User: Two sequences to start from. The target is a MoaD/ThiS family protein from Chloroflexota, possibly one domain of a longer chain.
Target: MRIFVIRHSPFAIRHSPFVIRHSSFVIRHLNCLMQIGLKLHSILRDYLPPETKGTTILALPNGATAAHLLAHLKIDRQCSILVNGQEVEDENHLLQDGDEVQMLIILGGGS
The binder is a 74-residue helical miniprotein.
Starting binder: QHVRITPRLLRILRDFVLFAAREMGIPLSEREVERYRRKFAEDVRKNFYDEEEVEEYLQIVKKNGMYKQQFKNF

A model of the two together, with the target as the first chain:
Amino acid sequence: MRIFVIRHSPFAIRHSPFVIRHSSFVIRHLNCLMQIGLKLHSILRDYLPPETKGTTILALPNGATAAHLLAHLKIDRQCSILVNGQEVEDENHLLQDGDEVQMLIILGGGS
Amino acid sequence: QHVRITPRLLRILRDFVLFAAREMGIPLSEREVERYRRKFAEDVRKNFYDEEEVEEYLQIVKKNGMYKQQFKNF
């Protein structure tokens, strides 16, 4: 028996449940979240901390929609939403990891 | 802190009104163009911090054909 050969296969042993579980935990944690690039135009940037100047990256649970994003930001006024440069009118639009989301006010709304 | 409505910005807004009306096939009189321009200027003053933000906004609206939303309630 080559104990050192078994130890030369420490990758197999170090791929043991602990290492595999640790790697699986990191992979599962990353797979549970998605990252969204966000830009809030005009006064909408006031819904984010001033230092962001309306631009940030958010982590959201996989499966989040445009409506979930609006709720997360606590935006309570009408705005237009673009995802990857395309306007979306359906609040149930599913967001995906790496999406670039922009929000714009609607002129002529009058409040 | 909010944008100042300059003569240049008023011209940009008038050009936008004319562009959007043409794209939507809506004929506007000169009086209607001025009414929309004035309304947009009021909203711009309330909602924007500088002229560059207005220009960026209008370009996005034009590029994406989003002017129906902007005129829906006039």
């Amino acid at each position: 028996m080559r104990i050192f050969v078994i130890r030369h296969s420490p990758f197999a042993i170090r791929h043991s449940p602990f290492v595999i579980r640790h790697s699986s935990f990191v992979i599962r944690h990353l797979n549970c979240l998605m990252q969204i690039g966000l830009k809030l135009h005009s006064i909408l940037r006031d819904y984010l901390p001033p230092e962001t100047k309306g631009t940030t990256i958010l982590a959201l649970p996989n499966g989040a929609t445009a409506a979930h994003l609006l709720a997360h930001l606590k935006i309570d006024r009408q705005c237009s939403i673009l995802v990857n440069g395309q306007e979306v009118e359906d609040e149930n639009h599913l967001l995906q990891d790496g999406d670039e989301v922009q929000m714009l006010i609607i002129l002529g709304g009058g409040s | 802190q909010h944008v100042r409505i300059t003569p240049r910005l008023l011209r940009i807004l008038r050009d936008f009104v004319l562009f959007a009306a043409r794209e939507m096939g809506i004929p506007l009189s000169e009086r209607e163009v001025e009414r929309y321009r004035r309304k947009f200027a009021e909203d711009v003053r309330k909602n924007f911090y500088d002229e560059e933000e207005v220009e960026e906004y209008l370009q996005i609206v034009k590029k994406n054909g989003m002017y129906k939303q902007q005129f829906k309630n006039f």
What does the site look like?

Model: It has two characters. The target's Leu104, Ile105, Ile106 and Leu107 form a greasy stretch leading into Gly108 and Gly109. Beside it lies a polar, charged area with Lys39, His41, Ser42, Arg45 and Asp46. In the starting model, binder Phe40, Val44, Tyr57 and Gln70 lean on Leu107, Tyr49 and Glu53 meet the region around Arg45, and Glu56 pairs with Lys39. Everything here, poses and rankings alike, is computed; no experiment has tested whether any of these designs binds.

User: Take Y49W first. Tyr49 sits in a binder loop, packs against target Ser42, Ile43 and Arg45, and hydrogen-bonds to Asp46. What does tryptophan do there?

Model: The variant ranks worse, so the starting design remains the template. Trp49 still packs on Ile43 and Arg45 and now rests against Asp46, but the hydrogen bond to Asp46 and the Ser42 contact are gone. Probably the added aromatic surface doesn't repay the lost polar contact.

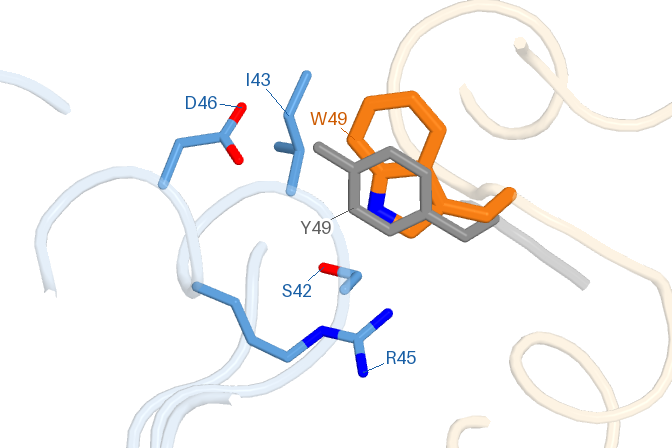
Close-up of Y49W with target Ser42, Ile43, Arg45 and Asp46; the old side chain is gray, the new one orange and the target's residues blue. In every panel, a dashed line is a polar contact in that particular model; the text counts only contacts that most of the models share.

User: Next, Q70E. Gln70, on the binder's helix 4, packs on target Ile106 and Leu107 and hydrogen-bonds to the backbone of Leu107.

Model: The ranking hardly moves, and the template stays unchanged. Glu70 keeps the hydrogen bond to Leu107's backbone and its packing there, but loses Ile106. The two side chains are similar in size, which may be why the swap matters so little.

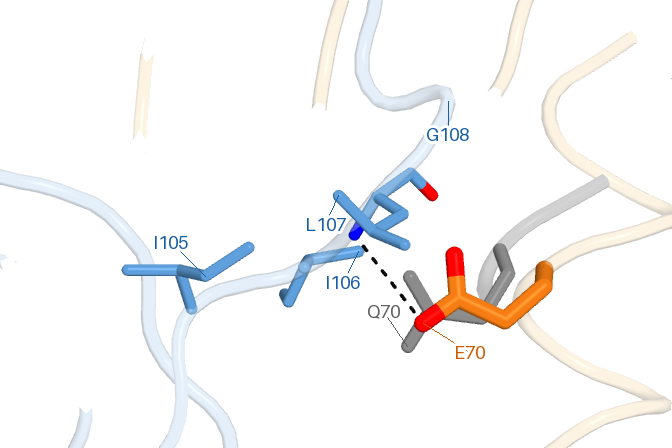
Close-up of Q70E with target Ile105, Ile106, Leu107 and Gly108.

User: What about D43W? Asp43 is on helix 2, and its side chain hydrogen-bonds to the backbone of target Gly108.

Model: The modelled interface improves, and D43W enters the template. Trp43 packs on Ile105, Leu107 and Gly108 and hydrogen-bonds to the backbone of Gly109. Nearby, binder Phe16 now reaches Leu107, while Val44 lets go of it and Asn47 loses its contacts with Ile43's side chain and Arg77. A large aromatic plausibly suits this greasy stretch better than a small charged group.

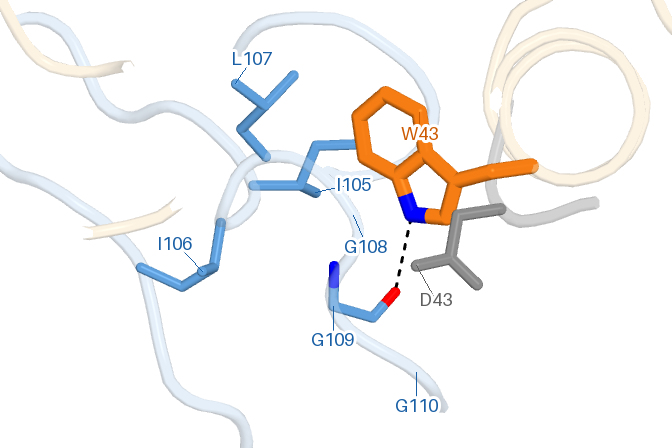
Close-up of D43W with target Ile105, Ile106, Leu107, Gly108, Gly109 and Gly110.

User: On that template, try E53A. Glu53, on helix 3, forms a salt bridge with target Arg45.

Model: It ranks about level, so the template keeps Glu53. Ala53 has no steady contact with the target, although binder Glu56 is now seen pairing with Lys39. The Glu53 salt bridge therefore seems to add little to the prediction.

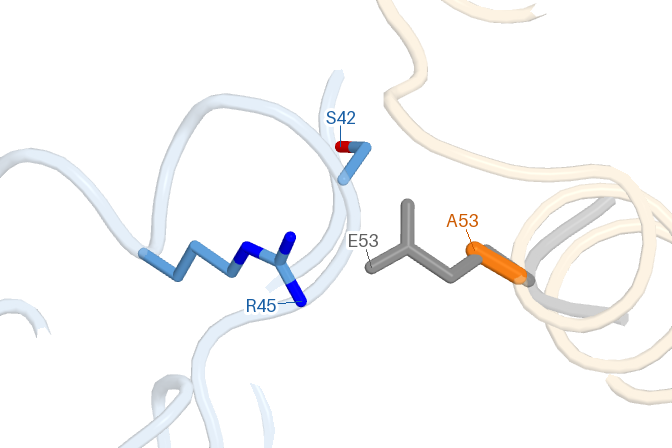
Close-up of E53A with target Ser42 and Arg45.

User: Now Y57R. Tyr57, also on helix 3, packs on target Leu104, Ile105 and Leu107 and hydrogen-bonds to the backbones of Ile105 and Leu107.

Model: The variant ranks far worse and is dropped. Arg57 keeps only the packing on Leu104 and the hydrogen bond to Ile105's backbone. Phe16 also loses Leu107, and Gln70 loses Ile106. A positive charge is likely a poor fit among so many greasy side chains.

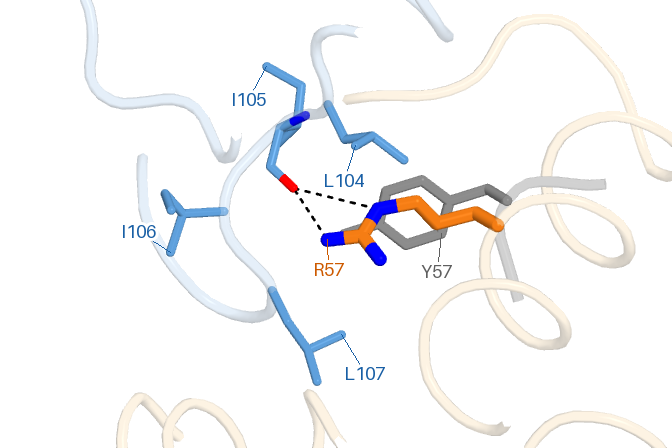
Close-up of Y57R with target Leu104, Ile105, Ile106 and Leu107.

User: Back to position 53 with E53I. The template still has Glu53 bridging to Arg45.

Model: This one also falls far down the ranking, and Glu53 stays. Ile53 packs on Ser42 and Arg45, while binder Tyr49 loses its packing on Arg45. Since alanine is tolerated here, losing the salt bridge is not a sufficient explanation; a bulkier greasy side chain beside a charged arginine is the likelier problem.

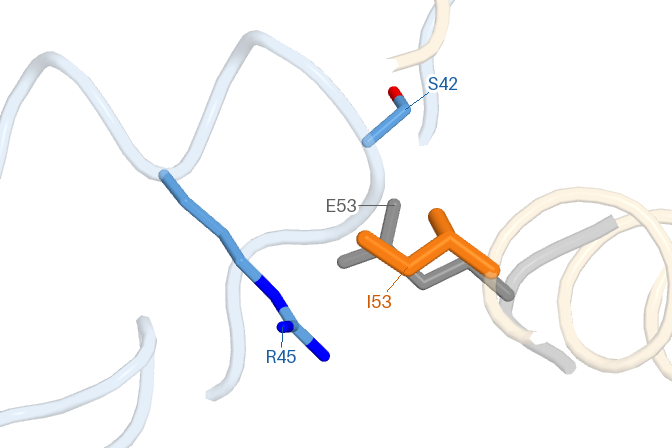
Close-up of E53I with target Ser42 and Arg45.

User: And N73D? Asn73 is near the end of helix 4, where it hydrogen-bonds to the backbone of target Leu107 and packs on Gly108.

Model: No real change in rank, so the template stands. That is surprising, because Asp73 makes no steady contact, Gln70 loses its hydrogen bonds to Ser80 and to Leu107's backbone, and Met66 comes away from Glu87. The contacts don't explain why the ranking holds.

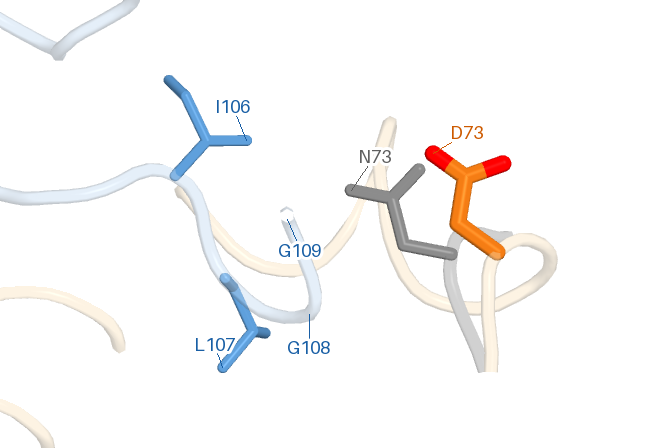
Close-up of N73D with target Ile106, Leu107, Gly108 and Gly109.

User: Consider D15E. Asp15 is on helix 1 and has no steady contact with the target.

Model: The variant ranks about the same as the template, which is kept. Glu15 doesn't touch the target either. The mutation preserves the negative charge away from the interface, so a flat result is unsurprising.

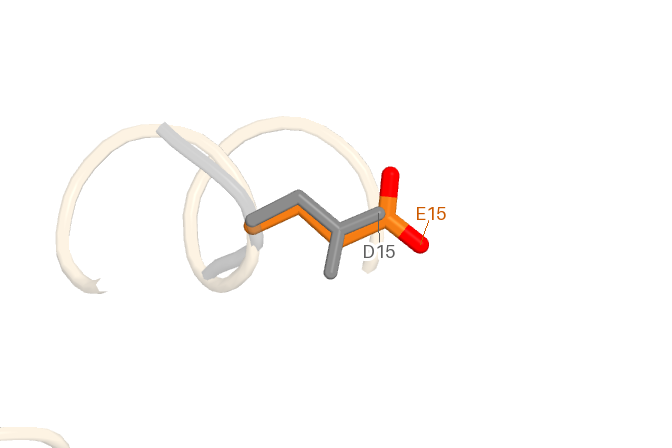
Close-up of D15E, with no target residue close enough to be drawn.

User: V61T, then. Val61 is on helix 3 and only grazes target Leu107.

Model: Again the prediction is essentially flat, and Val61 remains. Thr61 makes the same marginal contact with Leu107. With so little contact at stake, swapping a methyl for a hydroxyl apparently has little to act on.

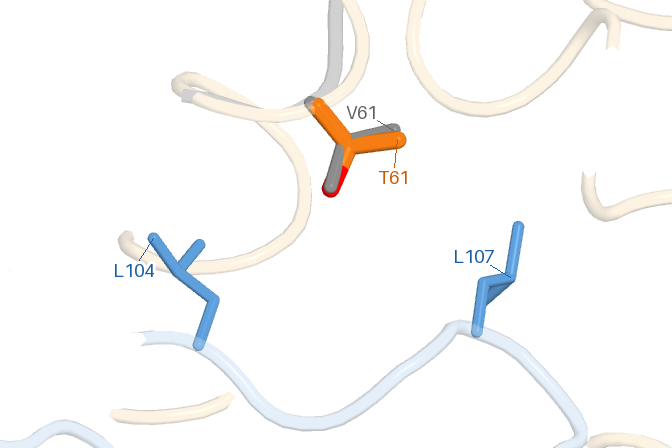
Close-up of V61T with target Leu104 and Leu107.

User: Position 70 again, this time Q70F. In the current template, Gln70 hydrogen-bonds to target Ser80 and to the backbone of Leu107, and packs on Ile106 and Leu107.

Model: This variant ranks better, and Q70F joins D43W in the template. Phe70 packs on Leu107 alone, so the gain comes despite fewer listed contacts. One possible reading is that a greasy aromatic ring suits Leu107 better than a polar side chain does.

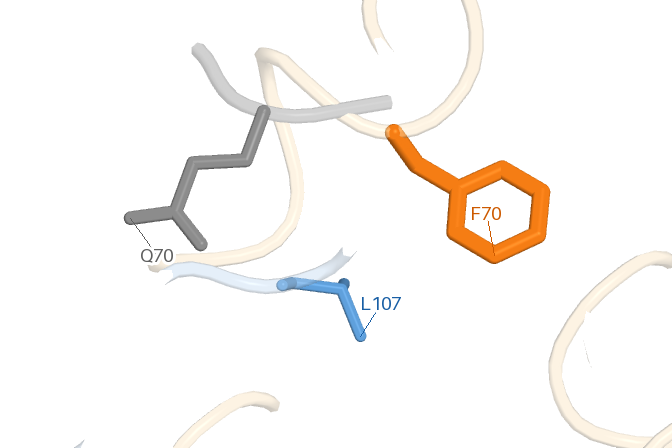
Close-up of Q70F with target Leu107, the old binder laid onto the new pose.

User: One more at position 53: E53D. Glu53 still holds its salt bridge with target Arg45.

Model: The modelled interface improves, making E53D the third mutation in the template. Asp53 keeps the Arg45 salt bridge, packs on His41 and Arg45, and hydrogen-bonds to His41 and to the backbone of Ser42. Binder Asp50 also pairs with Arg45, and Ile60 reaches Leu82, though Phe48 loses Ile105 and Glu56 loses His41. The shorter acid appears to fit this polar corner better while keeping the charge that Arg45 favors.

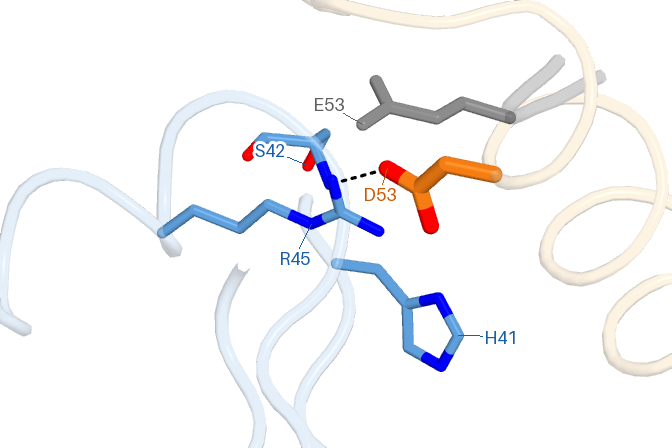
Close-up of E53D with target His41, Ser42 and Arg45.

User: Does Y57W behave differently from arginine? Tyr57 still packs on target Leu104, Ile105 and Leu107 and hydrogen-bonds to the backbones of the last two.

Model: It ranks worse, though the drop is described less severely than arginine's, and Tyr57 stays. Trp57 packs on Leu104 and Leu107 but loses Ile105 and both hydrogen bonds. Aromatic bulk alone seems insufficient; tyrosine offers a ring and a hydroxyl together.

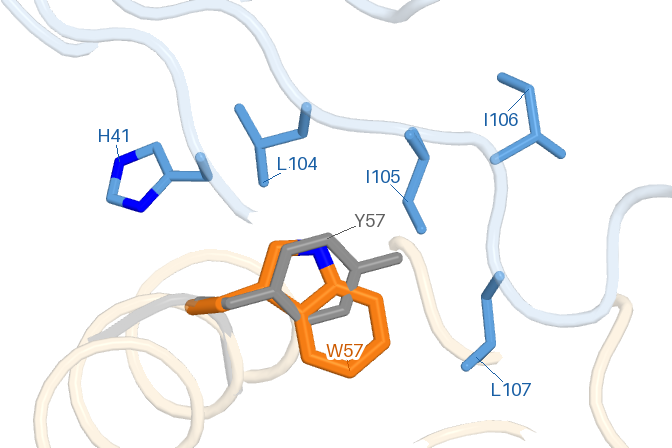
Close-up of Y57W with target His41, Leu104, Ile105, Ile106 and Leu107.

User: Y67I next. Tyr67, on helix 4, has only marginal contact with target Leu107.

Model: The rank is roughly unchanged, and the template keeps Tyr67. Ile67 is just as marginal, and binder Phe74 loses its packing on Leu107. A side chain at the fringe probably has little influence, whatever its shape.

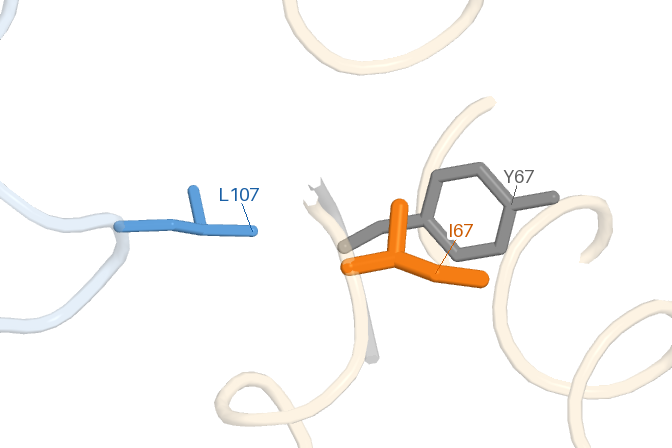
Close-up of Y67I with target Leu107.

User: What if Asp50 goes, as D50A? It sits in the loop before helix 3 and, in the current template, forms a salt bridge with target Arg45.

Model: The modelled interface deteriorates, so Asp50 is retained. Ala50 touches nothing steadily, and Asp53 loses its contacts with His41 and its hydrogen bond to Ser42's backbone. Phe48 regains Ile105 and Glu56 regains His41, without rescuing the rank. Removing a negative charge that faces Arg45 is the plausible cause.

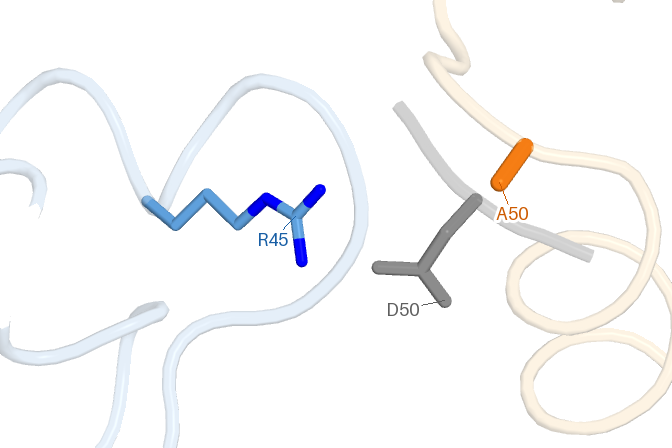
Close-up of D50A with target Arg45.

User: N64H: Asn64 is on helix 3, just brushing target Leu82, Gly85 and Glu87.

Model: The ranking stays about level, and so does the template. His64 packs on Leu82 and hydrogen-bonds to Gly85's backbone, yet these added contacts bring no predicted gain. The model offers no clear reason.

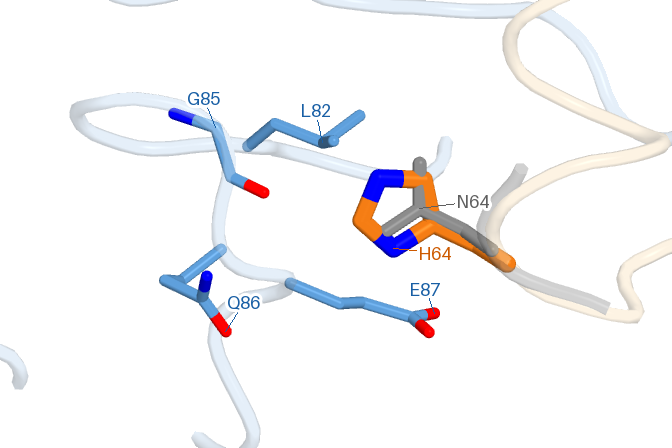
Close-up of N64H with target Leu82, Gly85, Gln86 and Glu87.

User: And W43F? Trp43 packs on target Ile105, Leu107 and Gly108 and hydrogen-bonds to the backbone of Gly109.

Model: Phenylalanine ranks worse, so Trp43 stays. Phe43 keeps all three packing contacts but not the hydrogen bond to Gly109, and Phe48 regains Ile105. The likely loss is the polar group on tryptophan's ring, which phenylalanine lacks.

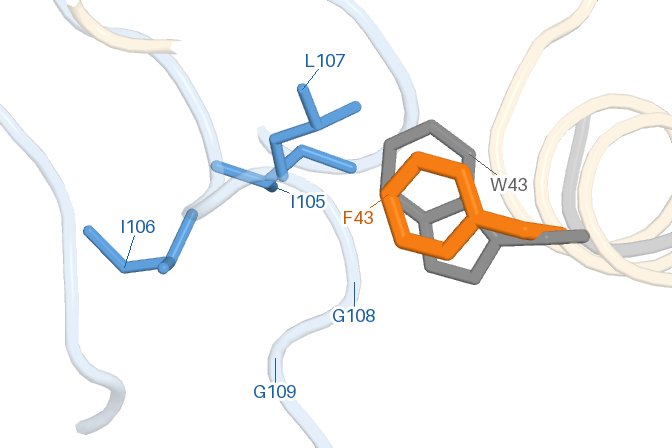
Close-up of W43F with target Ile105, Ile106, Leu107, Gly108 and Gly109.

User: Which design stands at the end?

Model: The best is the starting binder with D43W, Q70F and E53D. It ranks far better than the start, and its predicted interface is confident.
Final binder: QHVRITPRLLRILRDFVLFAAREMGIPLSEREVERYRRKFAEWVRKNFYDEEDVEEYLQIVKKNGMYKQFFKNF

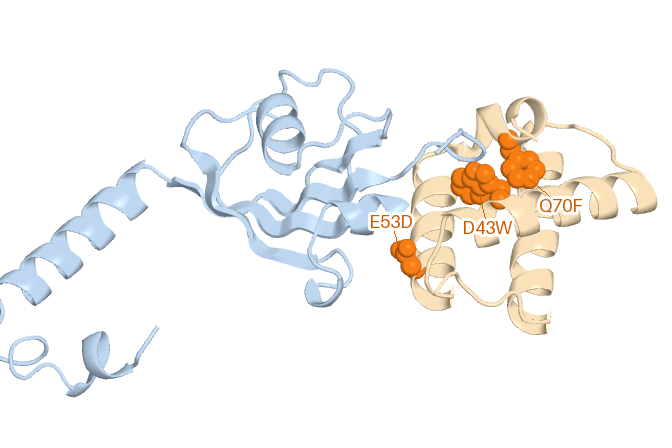
The whole final complex, with the target pale blue, the binder pale orange, and the side chains that differ from the start as orange spheres.

User: So what does this target want from a binder?

Model: The predictions favor aromatic side chains along the Leu104–Gly109 stretch, some with a polar group as well. Position 43 favors tryptophan over both aspartate and phenylalanine. Position 57 favors tyrosine: tryptophan loses the backbone hydrogen bonds, and arginine does much worse. At position 70, phenylalanine outranks glutamine, while glutamate merely matched glutamine in the original template.

Around Arg45, they favor compact acids. Aspartate is best of the four residues tried at position 53, and Asp50 matters once Asp53 is present; its value beside Glu53 is untested. Tyr49, which hydrogen-bonds to Asp46, is preferred to tryptophan.

What to avoid is a positive charge at 57 and a bulky greasy residue at 53. Positions 15, 61, 64, 67 and 73 tolerated the single change tried at each. Phe40, Asn47 and Glu56 also touch the target, but no mutation tests them, so their importance remains open. Contact counting is an imperfect guide too: Phe70 ranks better with fewer contacts, and His64 gains contacts without ranking better.